Researcher: The target is a phosphoesterase from a Planctomycetota bacterium: MPATMFAFISDIHSNTEALSTVLADIDARGADKIYCLGDVIGYGPEPRVTLKTIMERCEFSLLGNHEHGAMFYATDFNPKARAAIEWTKAQLNDASFPRDENFRLWNYISEMPETQTVGDIMLVHGSPKDPVRDYTLPGDVADPERMAERYKKMGACRICFVGHSHVPGVYEDGNGFQSPEQVNGQFQVGDKKTIVNIGSVGQPRDGDPRLSYVTYDAEASTVNFHRLDYDYRATMSKIRATELPDYLADRLAVGR

The starting binder is this nanobody, numbered sequentially: QVQLVESGGGLVQPGGSLRLSCAASGIDFEDSVMGWYRQAPGKQRELVARSIPDEFTEYADSVKGRFTISRDNDKSTVYLQMNSLKPEDTAVYYCNIDRGYFSRGGEPLSWGQGTQVTVSS

A model of the two together, with the target as the first chain:
């Protein structure tokens, strides 16, 4: 029989402590497959380590806006975010590492798909409308036409998993947005098209510093949200030891 | 408690300009997702512009190049500069905070009271 439990992780943002913690939890649950929805790099202090780990542990990673910014022009980013992207690029191009290792990291990034389908499941970083850049935020339910366009772009897929906003929850056509708390950590996918934001492993932004990820029981069509403590103080210390802005460390302690 | 107060609406001729303001209190303004939405009579509410603090600004296609969202962190105020106004821009304009950044299970949005913009010759 094919795999029945999937783990979805996203927005790792070069955070080794969070990535190690989430992978240990996934292993303990016995997930059949692990998929990354993008933003493996950016903001955090260890882009090389996290990228290599994703290459080894995940079926694939999608292209996030930070990978896109690193490969191309970071024109959409504010000056602080652009500085963080340039620092990350310097780490991936560090000449003290073997040239062929740096090539392998960049080749992996260059081959990241923008969208992927697994059965009736759509995977994108941003949204079905714009897979890399479009944010799906809770406030979007106040613009029904914007939400309707996203559901339409899902095509035949019943459910879509996204990241990018770092704010987990469920968008169900006709039923607006529900946070993981409002669904008691578990959501049964019904007949309506559904978009699930899995939150961020490496940089939560919903006021909770614990990493966020999702498992999906494909046979039961059940989404489970998970929140885990991790050693974010170690991550903060690593960020402060770099040229990255201290703000990027400070936010980890408060989940913002 | 989060409070949002919009101002700057009014009556203007086609081609004119207005600047909307939204003063926020009771929240960490610098880290907030702030947005402007509008609702015209008989239409659904739509996003006009959104500021995401360390990422992008987003604009509805209908206002790109004419409207600019900006922030003043010292005054905890978000602005919407509206240039080259058209009759179809007539609506009540609302600012909001997407509260998902600050609440694990609370309401995702805080709204202002709205300010009327009327574009007519």
């Amino acid at each position: 029989m094919p795999a029945t439990m999937f783990a979805f992780i996203s927005d790792i943002h070069s955070n080794t402590e969070a990535l190690s913690t989430v992978l240990a939890d996934i292993d303990a649950r016995g997930a059949d497959k692990i998929y990354c929805l993008g933003d493996v790099i950016g903001y955090g202090p260890e882009p090389r380590v996290t990228l290599k780990t994703i290459m080894e542990r995940c079926e694939f990673s999608l292209l996030g806006n930070h990978e896109h910014g690193a490969m191309f022009y970071a024109t959409d980013f504010n000056p602080k975010a652009r500085a963080a992207i340039e620092w990350t690029k310097a780490q991936l191009n560090d000449a003290s590492f073997p040239r062929d290792e740096n090539f392998r990291l960049w080749n992996y990034i260059s081959e990241m798909p923008e969208t992927q389908t697994v059965g009736d499941i759509m995977l994108v970083h941003g949204s079905p409308k714009d897979p890399v850049r479009d944010y799906t935020l809770p406030g979007d339910v106040a613009d029904p036409e914007r939400m309707a366009e996203r559901y339409k772009k899902m095509g035949a897929c019943r459910i879509c998993f996204v990241g990018h906003s770092h704010v987990p929850g469920v968008y169900e056509d006709g039923n607006g947005f529900q946070s993981p708390e409002q669904v008691n950590g578990q959501f049964q996918v019904g007949d309506k098209k559904t978009i699930v934001n899995i939150g961020s492993v490496g940089q939560p932004r919903d006021g909770d510093p614990r990493l966020s990820y999702v498992t999906y029981d494909a046979e039961a069509s059940t989404v489970n949200f998970h929140r885990l403590d991790y050693d974010y103080r170690a991550t903060m210390s690593k960020i402060r030891a770099t040229e990255l802005p201290d703000y990027l460390a400070d936010r980890l302690a408060v989940g913002r | 408690q989060v409070q949002l107060v919009e101002s700057g609406g009014g009556l203007v001729q086609p081609g004119g300009s207005l600047r909307l303001s939204c003063a926020a209190s009771g929240i960490d303004f610098e880290d907030s997702v702030m947005g402007w939405y509008r609702q015209a009579p008989g239409k659904q509410r739509e996003l006009v512009a959104r500021s995401i603090p360390d990422e992008f600004t987003e604009y509805a296609d209908s206002v790109k190049g004419r409207f600019t969202i900006s922030r003043d962190n010292d005054k905890s105020t978000v602005y919407l500069q509206m240039n080259s106004l058209k009759p179809e821009d007539t609506a009540v304009y609302y600012c909001n905070i997407d509260r998902g950044y600050f609440s694990r299970g609370g309401e995702p949005l805080s709204w202002g009271q709205g300010t009327q913009v009327t574009v007519s010759s």

Modeller: All structures and binding effects here are computed, not measured experimentally.

Researcher: The first round takes the binder's phenylalanine 102 to glycine and leucine 109 to asparagine, both in CDR3. What happens?

Modeller: Phe102 rests against target Arg256, and Leu109 against target Gly139. The pair ranks better and becomes the reference, the design later mutations build on. Gly102 has no lasting contact, while Asn109 adds a hydrogen bond to Gly139's backbone. That bond may help, but either mutation could be responsible.

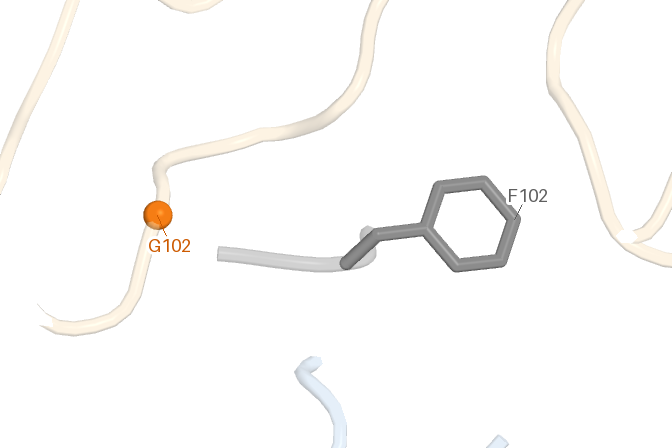
Phenylalanine 102 to glycine, with the old binder overlaid on the new pose; old side chains are gray, new ones orange and target residues, when drawn, blue. Dashes in these pictures mark polar contacts in a single prediction; a bond that most other predictions lack is treated as absent in the text.

Researcher: What about glutamate 58 to valine, in CDR2?

Modeller: Glu58 sits near target Asp134, hydrogen-bonds to the target's Tyr135 backbone and forms a salt bridge with its Arg146. The variant ranks worse. Valine keeps none of these contacts, suggesting that the carboxylate is useful despite the nearby negative charge.

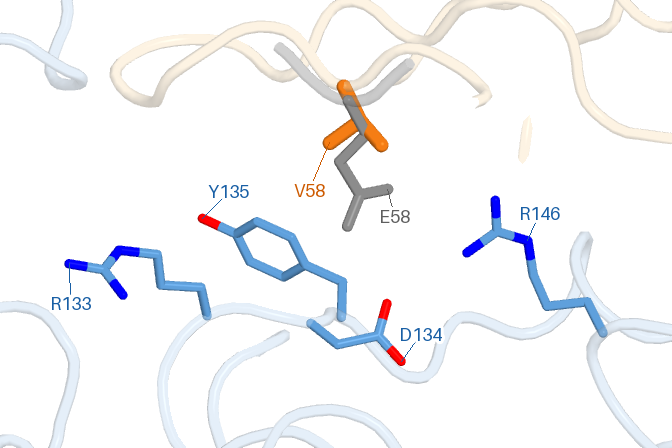
Glutamate 58 to valine, with target Asp134, Tyr135 and Arg146.

Researcher: And aspartate 31 to tyrosine, in CDR1?

Modeller: Asp31 only grazes target Arg256. This mutation is predicted to strengthen binding and joins the reference. Tyr31 lies against that arginine, probably because an aromatic ring suits its flat, positively charged group. The binder's Gly102 backbone also gains a hydrogen bond to Arg256.

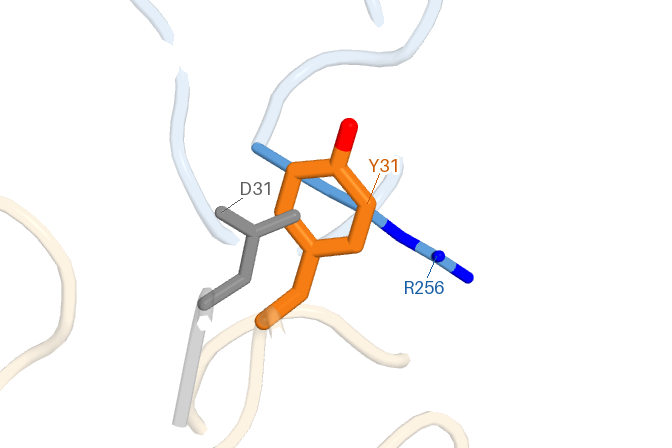
Aspartate 31 to tyrosine, beside target Arg256.

Researcher: How does aspartate 98 to serine fare in CDR3?

Modeller: Asp98 nestles against target Pro138 and Gly139, hydrogen-bonding to the latter's backbone. Serine ranks lower. It keeps the bond but loses the packing, so it may fit this spot less snugly. Binder Gly102 also loses its backbone bonds to the target.

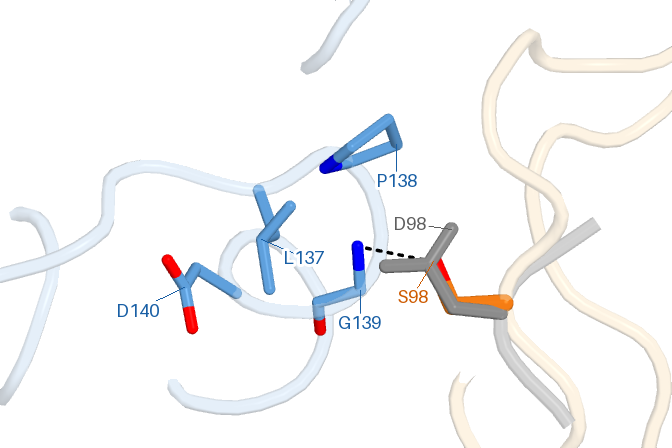
Aspartate 98 to serine, with target Leu137 through Asp140.

Researcher: Suppose CDR3 takes glycine 100 to glutamate and tyrosine 101 to phenylalanine?

Modeller: Gly100 brushes the target, while Tyr101 contacts target Leu137, Val167 and Arg205. Together the mutations are predicted to diminish binding. Glu100 reaches target Pro138 and Phe177, and Phe101 keeps the ring's packing but loses a hydrogen bond to Arg205. The missing hydroxyl or a charge beside nonpolar residues could be the cost.

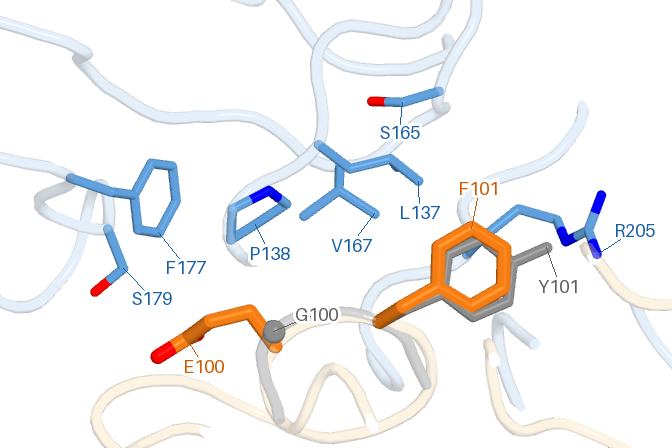
Glycine 100 to glutamate and tyrosine 101 to phenylalanine, with target Pro138, Phe177 and Arg205.

Researcher: What does glycine 102 to threonine do?

Modeller: In the reference, Gly102's backbone hydrogen-bonds to target Arg205 and Arg256. The variant is predicted to bind more weakly. Both bonds go, as does binder Arg104's salt bridge to target Asp208. Thr102 merely skims the surface, so a side chain here may disturb the loop's fit.

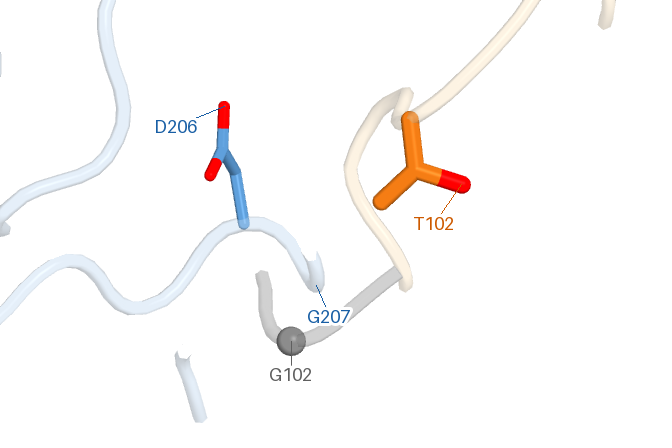
Glycine 102 to threonine near target Asp206 and Gly207, with the old binder overlaid on the new pose.

Researcher: How about phenylalanine 56 to lysine in CDR2, with aspartate 98 to histidine and serine 103 to histidine in CDR3?

Modeller: Phe56 leans on target Asp76, Phe77 and Tyr135, Asp98 holds target Pro138 and Gly139, and Ser103 makes little contact. This round ranks far worse. Lys56 trades Phe77 for a bond to target Arg133's backbone, His98 loses Pro138 and the Gly139 hydrogen bond, and His103 stays peripheral. Position 98 is a plausible cause, though not isolated.

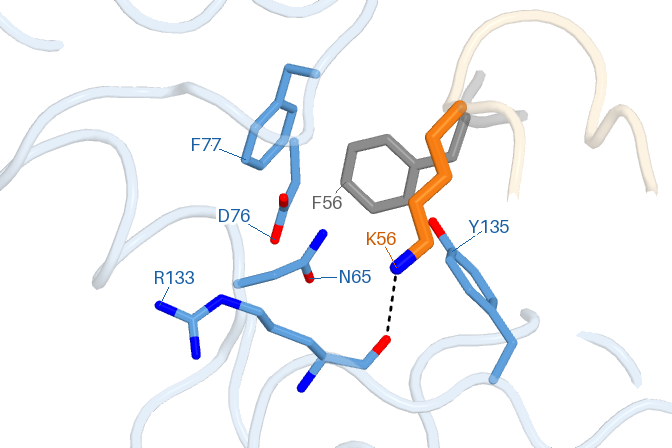
Phenylalanine 56 to lysine, with target Asp76, Phe77, Arg133 and Tyr135.

Researcher: And tyrosine 31 to aspartate with glycine 102 to phenylalanine, restoring both starting residues?

Modeller: Tyr31 and Gly102 both engage target Arg256, and Gly102 also bonds to target Arg205. The combination ranks lower. Phe102 regains its Arg256 packing, which apparently cannot replace the tyrosine contact and the backbone bonds.

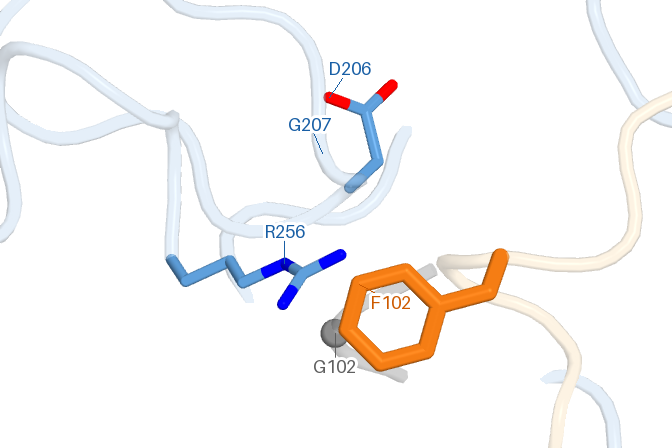
Glycine 102 to phenylalanine near target Asp206, Gly207 and Arg256, with the old binder overlaid on the new pose.

Researcher: What follows from serine 32 to asparagine, in CDR1?

Modeller: Ser32 has no persistent target contact. The mutation is predicted to weaken binding. Asn32 has no such contact either, but binder Tyr101 and Gly102 lose some of theirs, suggesting an indirect effect on CDR3.

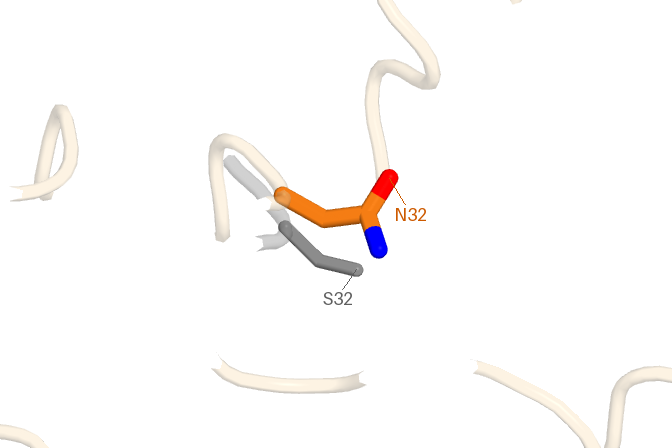
Serine 32 to asparagine, with no target residue close enough to draw.

Researcher: And glycine 100 to serine?

Modeller: Gly100 lightly touches target Pro138, Val167 and Asp206. Serine ranks worse. It sits more closely against Pro138, so the contacts don't explain the result. Perhaps the loop needs glycine's flexibility.

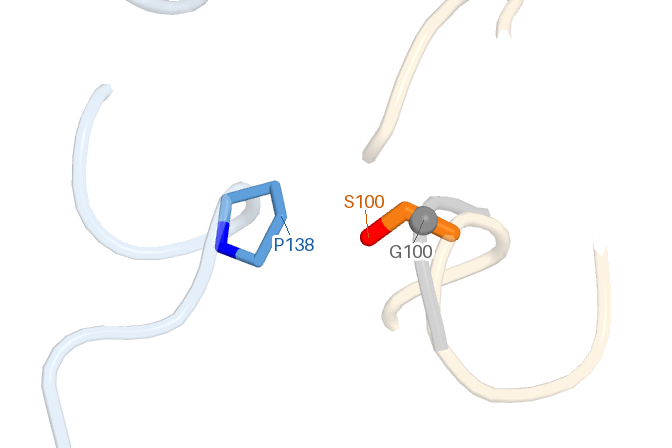
Glycine 100 to serine, beside target Pro138.

Researcher: What of arginine 50 to methionine and aspartate 54 to leucine in CDR2, plus asparagine 109 to leucine?

Modeller: Arg50 and Asp54 form salt bridges with target Asp140 and Lys80 respectively, and Asn109 bonds to target Gly139. The variant ranks far lower. It cannot be placed reliably on the target, so its contacts are unknown. Losing these polar pairings together may be the reason.

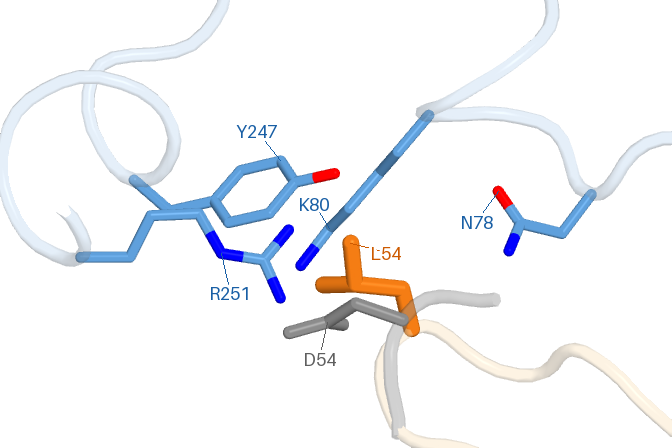
Aspartate 54 to leucine, overlaid on the earlier pose, with target Asn78, Lys80 and Tyr247.

Researcher: How do aspartate 54 to glutamate, phenylalanine 56 to serine and serine 103 to glycine fare together?

Modeller: Asp54 contacts target Asn78, Lys80 and Tyr247, Phe56 covers the patch around target Phe77, and Ser103 grazes target Asp206 and Gly207. This design ranks higher and becomes the reference. Glu54 keeps the Asn78 bond and Lys80 salt bridge, while Ser56 and Gly103 hardly reach the target. Binder Gly102 even loses its backbone bonds, so the contacts leave the gain unexplained.

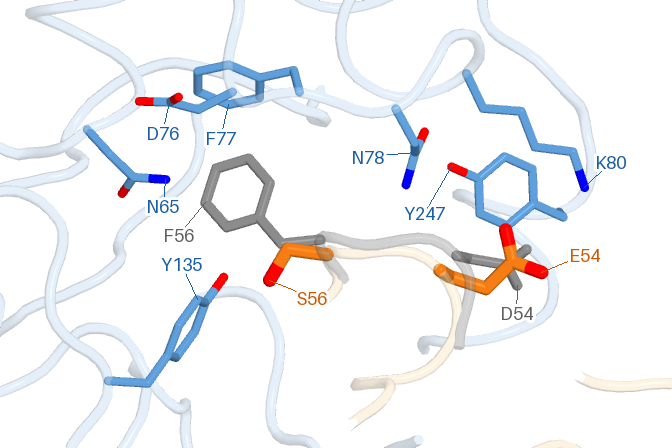
Aspartate 54 to glutamate and phenylalanine 56 to serine, with target Phe77, Asn78, Lys80 and Tyr135.

Researcher: How does glutamate 58 to proline with glycine 103 to asparagine compare?

Modeller: Glu58 pairs with target Arg146, and Gly103 brushes target Asp206. The variant is predicted to bind far more weakly. Pro58 loses the salt bridge and Asn103 adds little, although binder Gly102's bonds return. The lost charge fits the valine result, and proline may also strain the backbone, but neither mutation is isolated.

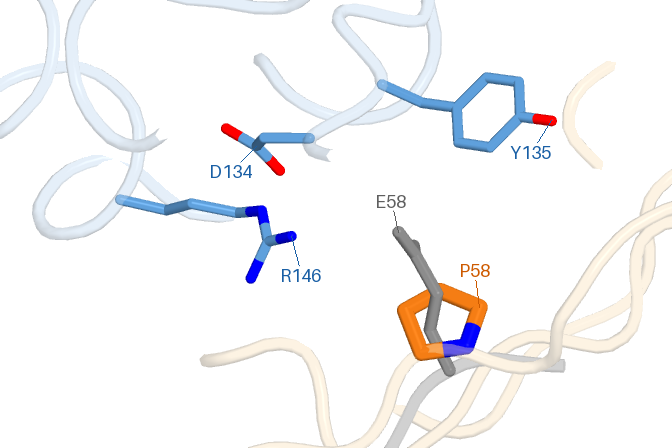
Glutamate 58 to proline, with target Asp134, Tyr135 and Arg146.

Researcher: And valine 33 to serine, in CDR1, with arginine 50 to isoleucine?

Modeller: Both original residues press against target Leu137, and Arg50 pairs with target Asp140. The variant ranks much worse, with no dependable pose from which to read contacts. Less cover for Leu137, loss of the positive charge, or both could account for it.

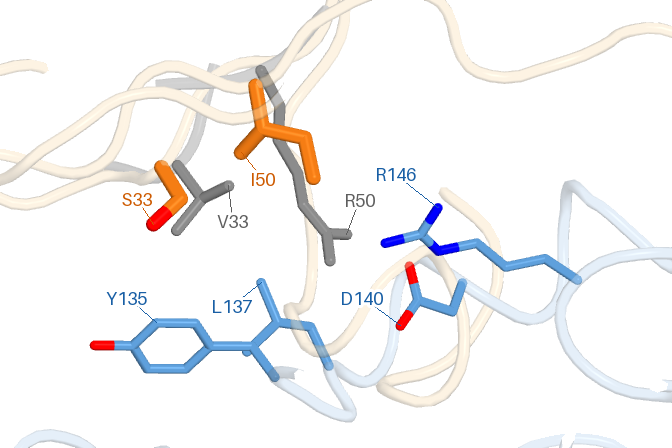
Valine 33 to serine and arginine 50 to isoleucine, overlaid on the earlier pose, with target Leu137 and Asp140.

Researcher: What happens with aspartate 98 to leucine and asparagine 109 to histidine?

Modeller: Both original residues hydrogen-bond to target Gly139's backbone. The pair of mutations is predicted to weaken binding greatly. Leu98 makes no lasting contact, and His109 bonds to target Pro138's backbone instead. Every replacement tried at 98 loses its Pro138 packing, which may matter, though His109 could contribute.

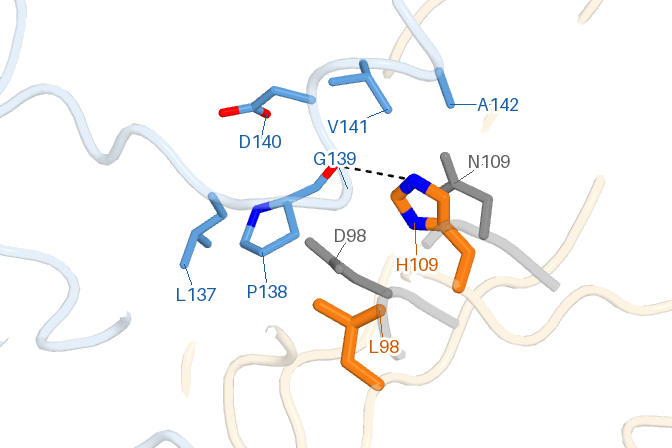
Aspartate 98 to leucine and asparagine 109 to histidine, with target Leu137 through Ala142.

Researcher: What about arginine 50 to lysine?

Modeller: Besides contacting target Leu137 and Asp140, Arg50 lies near the target's Arg146 and Arg150. The variant ranks about the same, and the reference keeps arginine. Lysine preserves the packing and salt bridge, suggesting that either long, positive side chain serves.

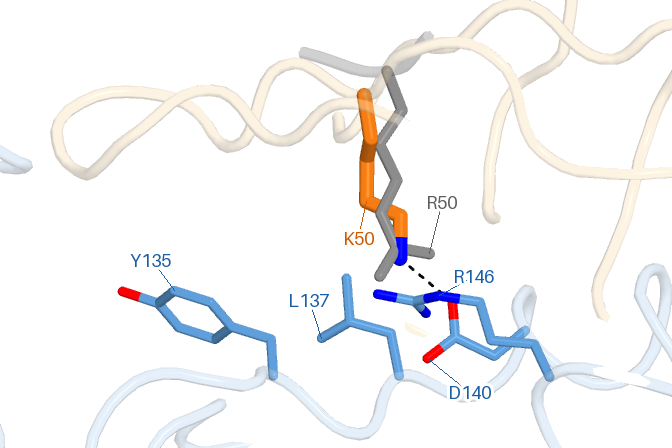
Arginine 50 to lysine, with target Tyr135, Leu137, Asp140 and Arg146.

Researcher: And glycine 102 to proline?

Modeller: Gly102 now only skims target Asp206, Gly207 and Arg256. Proline is predicted to diminish binding. It grazes target Glu181, while binder Ile52 and Tyr101 lose nonpolar contacts. As in the threonine round, the loop seems to fit better with glycine.

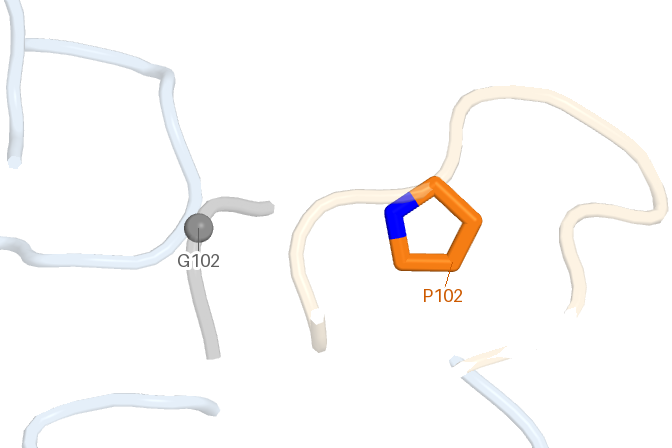
Glycine 102 to proline, with the old binder overlaid on the new pose and no target residue close enough to draw.

Researcher: Which design ranks highest overall?

Modeller: The reference carrying Tyr31, Glu54, Ser56, Gly102, Gly103 and Asn109 ranks far better than the start, with a confidently predicted interface: QVQLVESGGGLVQPGGSLRLSCAASGIDFEYSVMGWYRQAPGKQRELVARSIPEESTEYADSVKGRFTISRDNDKSTVYLQMNSLKPEDTAVYYCNIDRGYGGRGGEPNSWGQGTQVTVSS

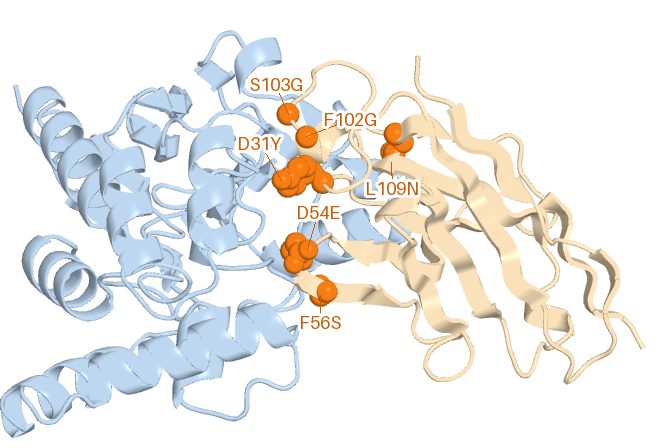
The final complex, with the target pale blue, the binder pale orange and changed side chains as orange spheres.

Researcher: What does this target want from a binder?

Modeller: The predictions favor complementary charges in CDR2: arginine or lysine at 50 for target Asp140, and acidic residues at 54, 55 and 58 for target Lys80, Arg205 and Arg146. Binder Val33, Ile52 and Tyr101 give target Leu137 nonpolar cover, while binder Tyr37, Asp98 and Asn109 hydrogen-bond to target Gly139's backbone. Tyrosine at 31, against target Arg256, is the only gain traced to a single mutation. The predictions disfavor removing the charge at binder position 58, replacing Asp98, putting asparagine at 32, or adding side chains at 100 and 102. They also lean against a nonpolar residue at 50, though that appears only alongside other mutations.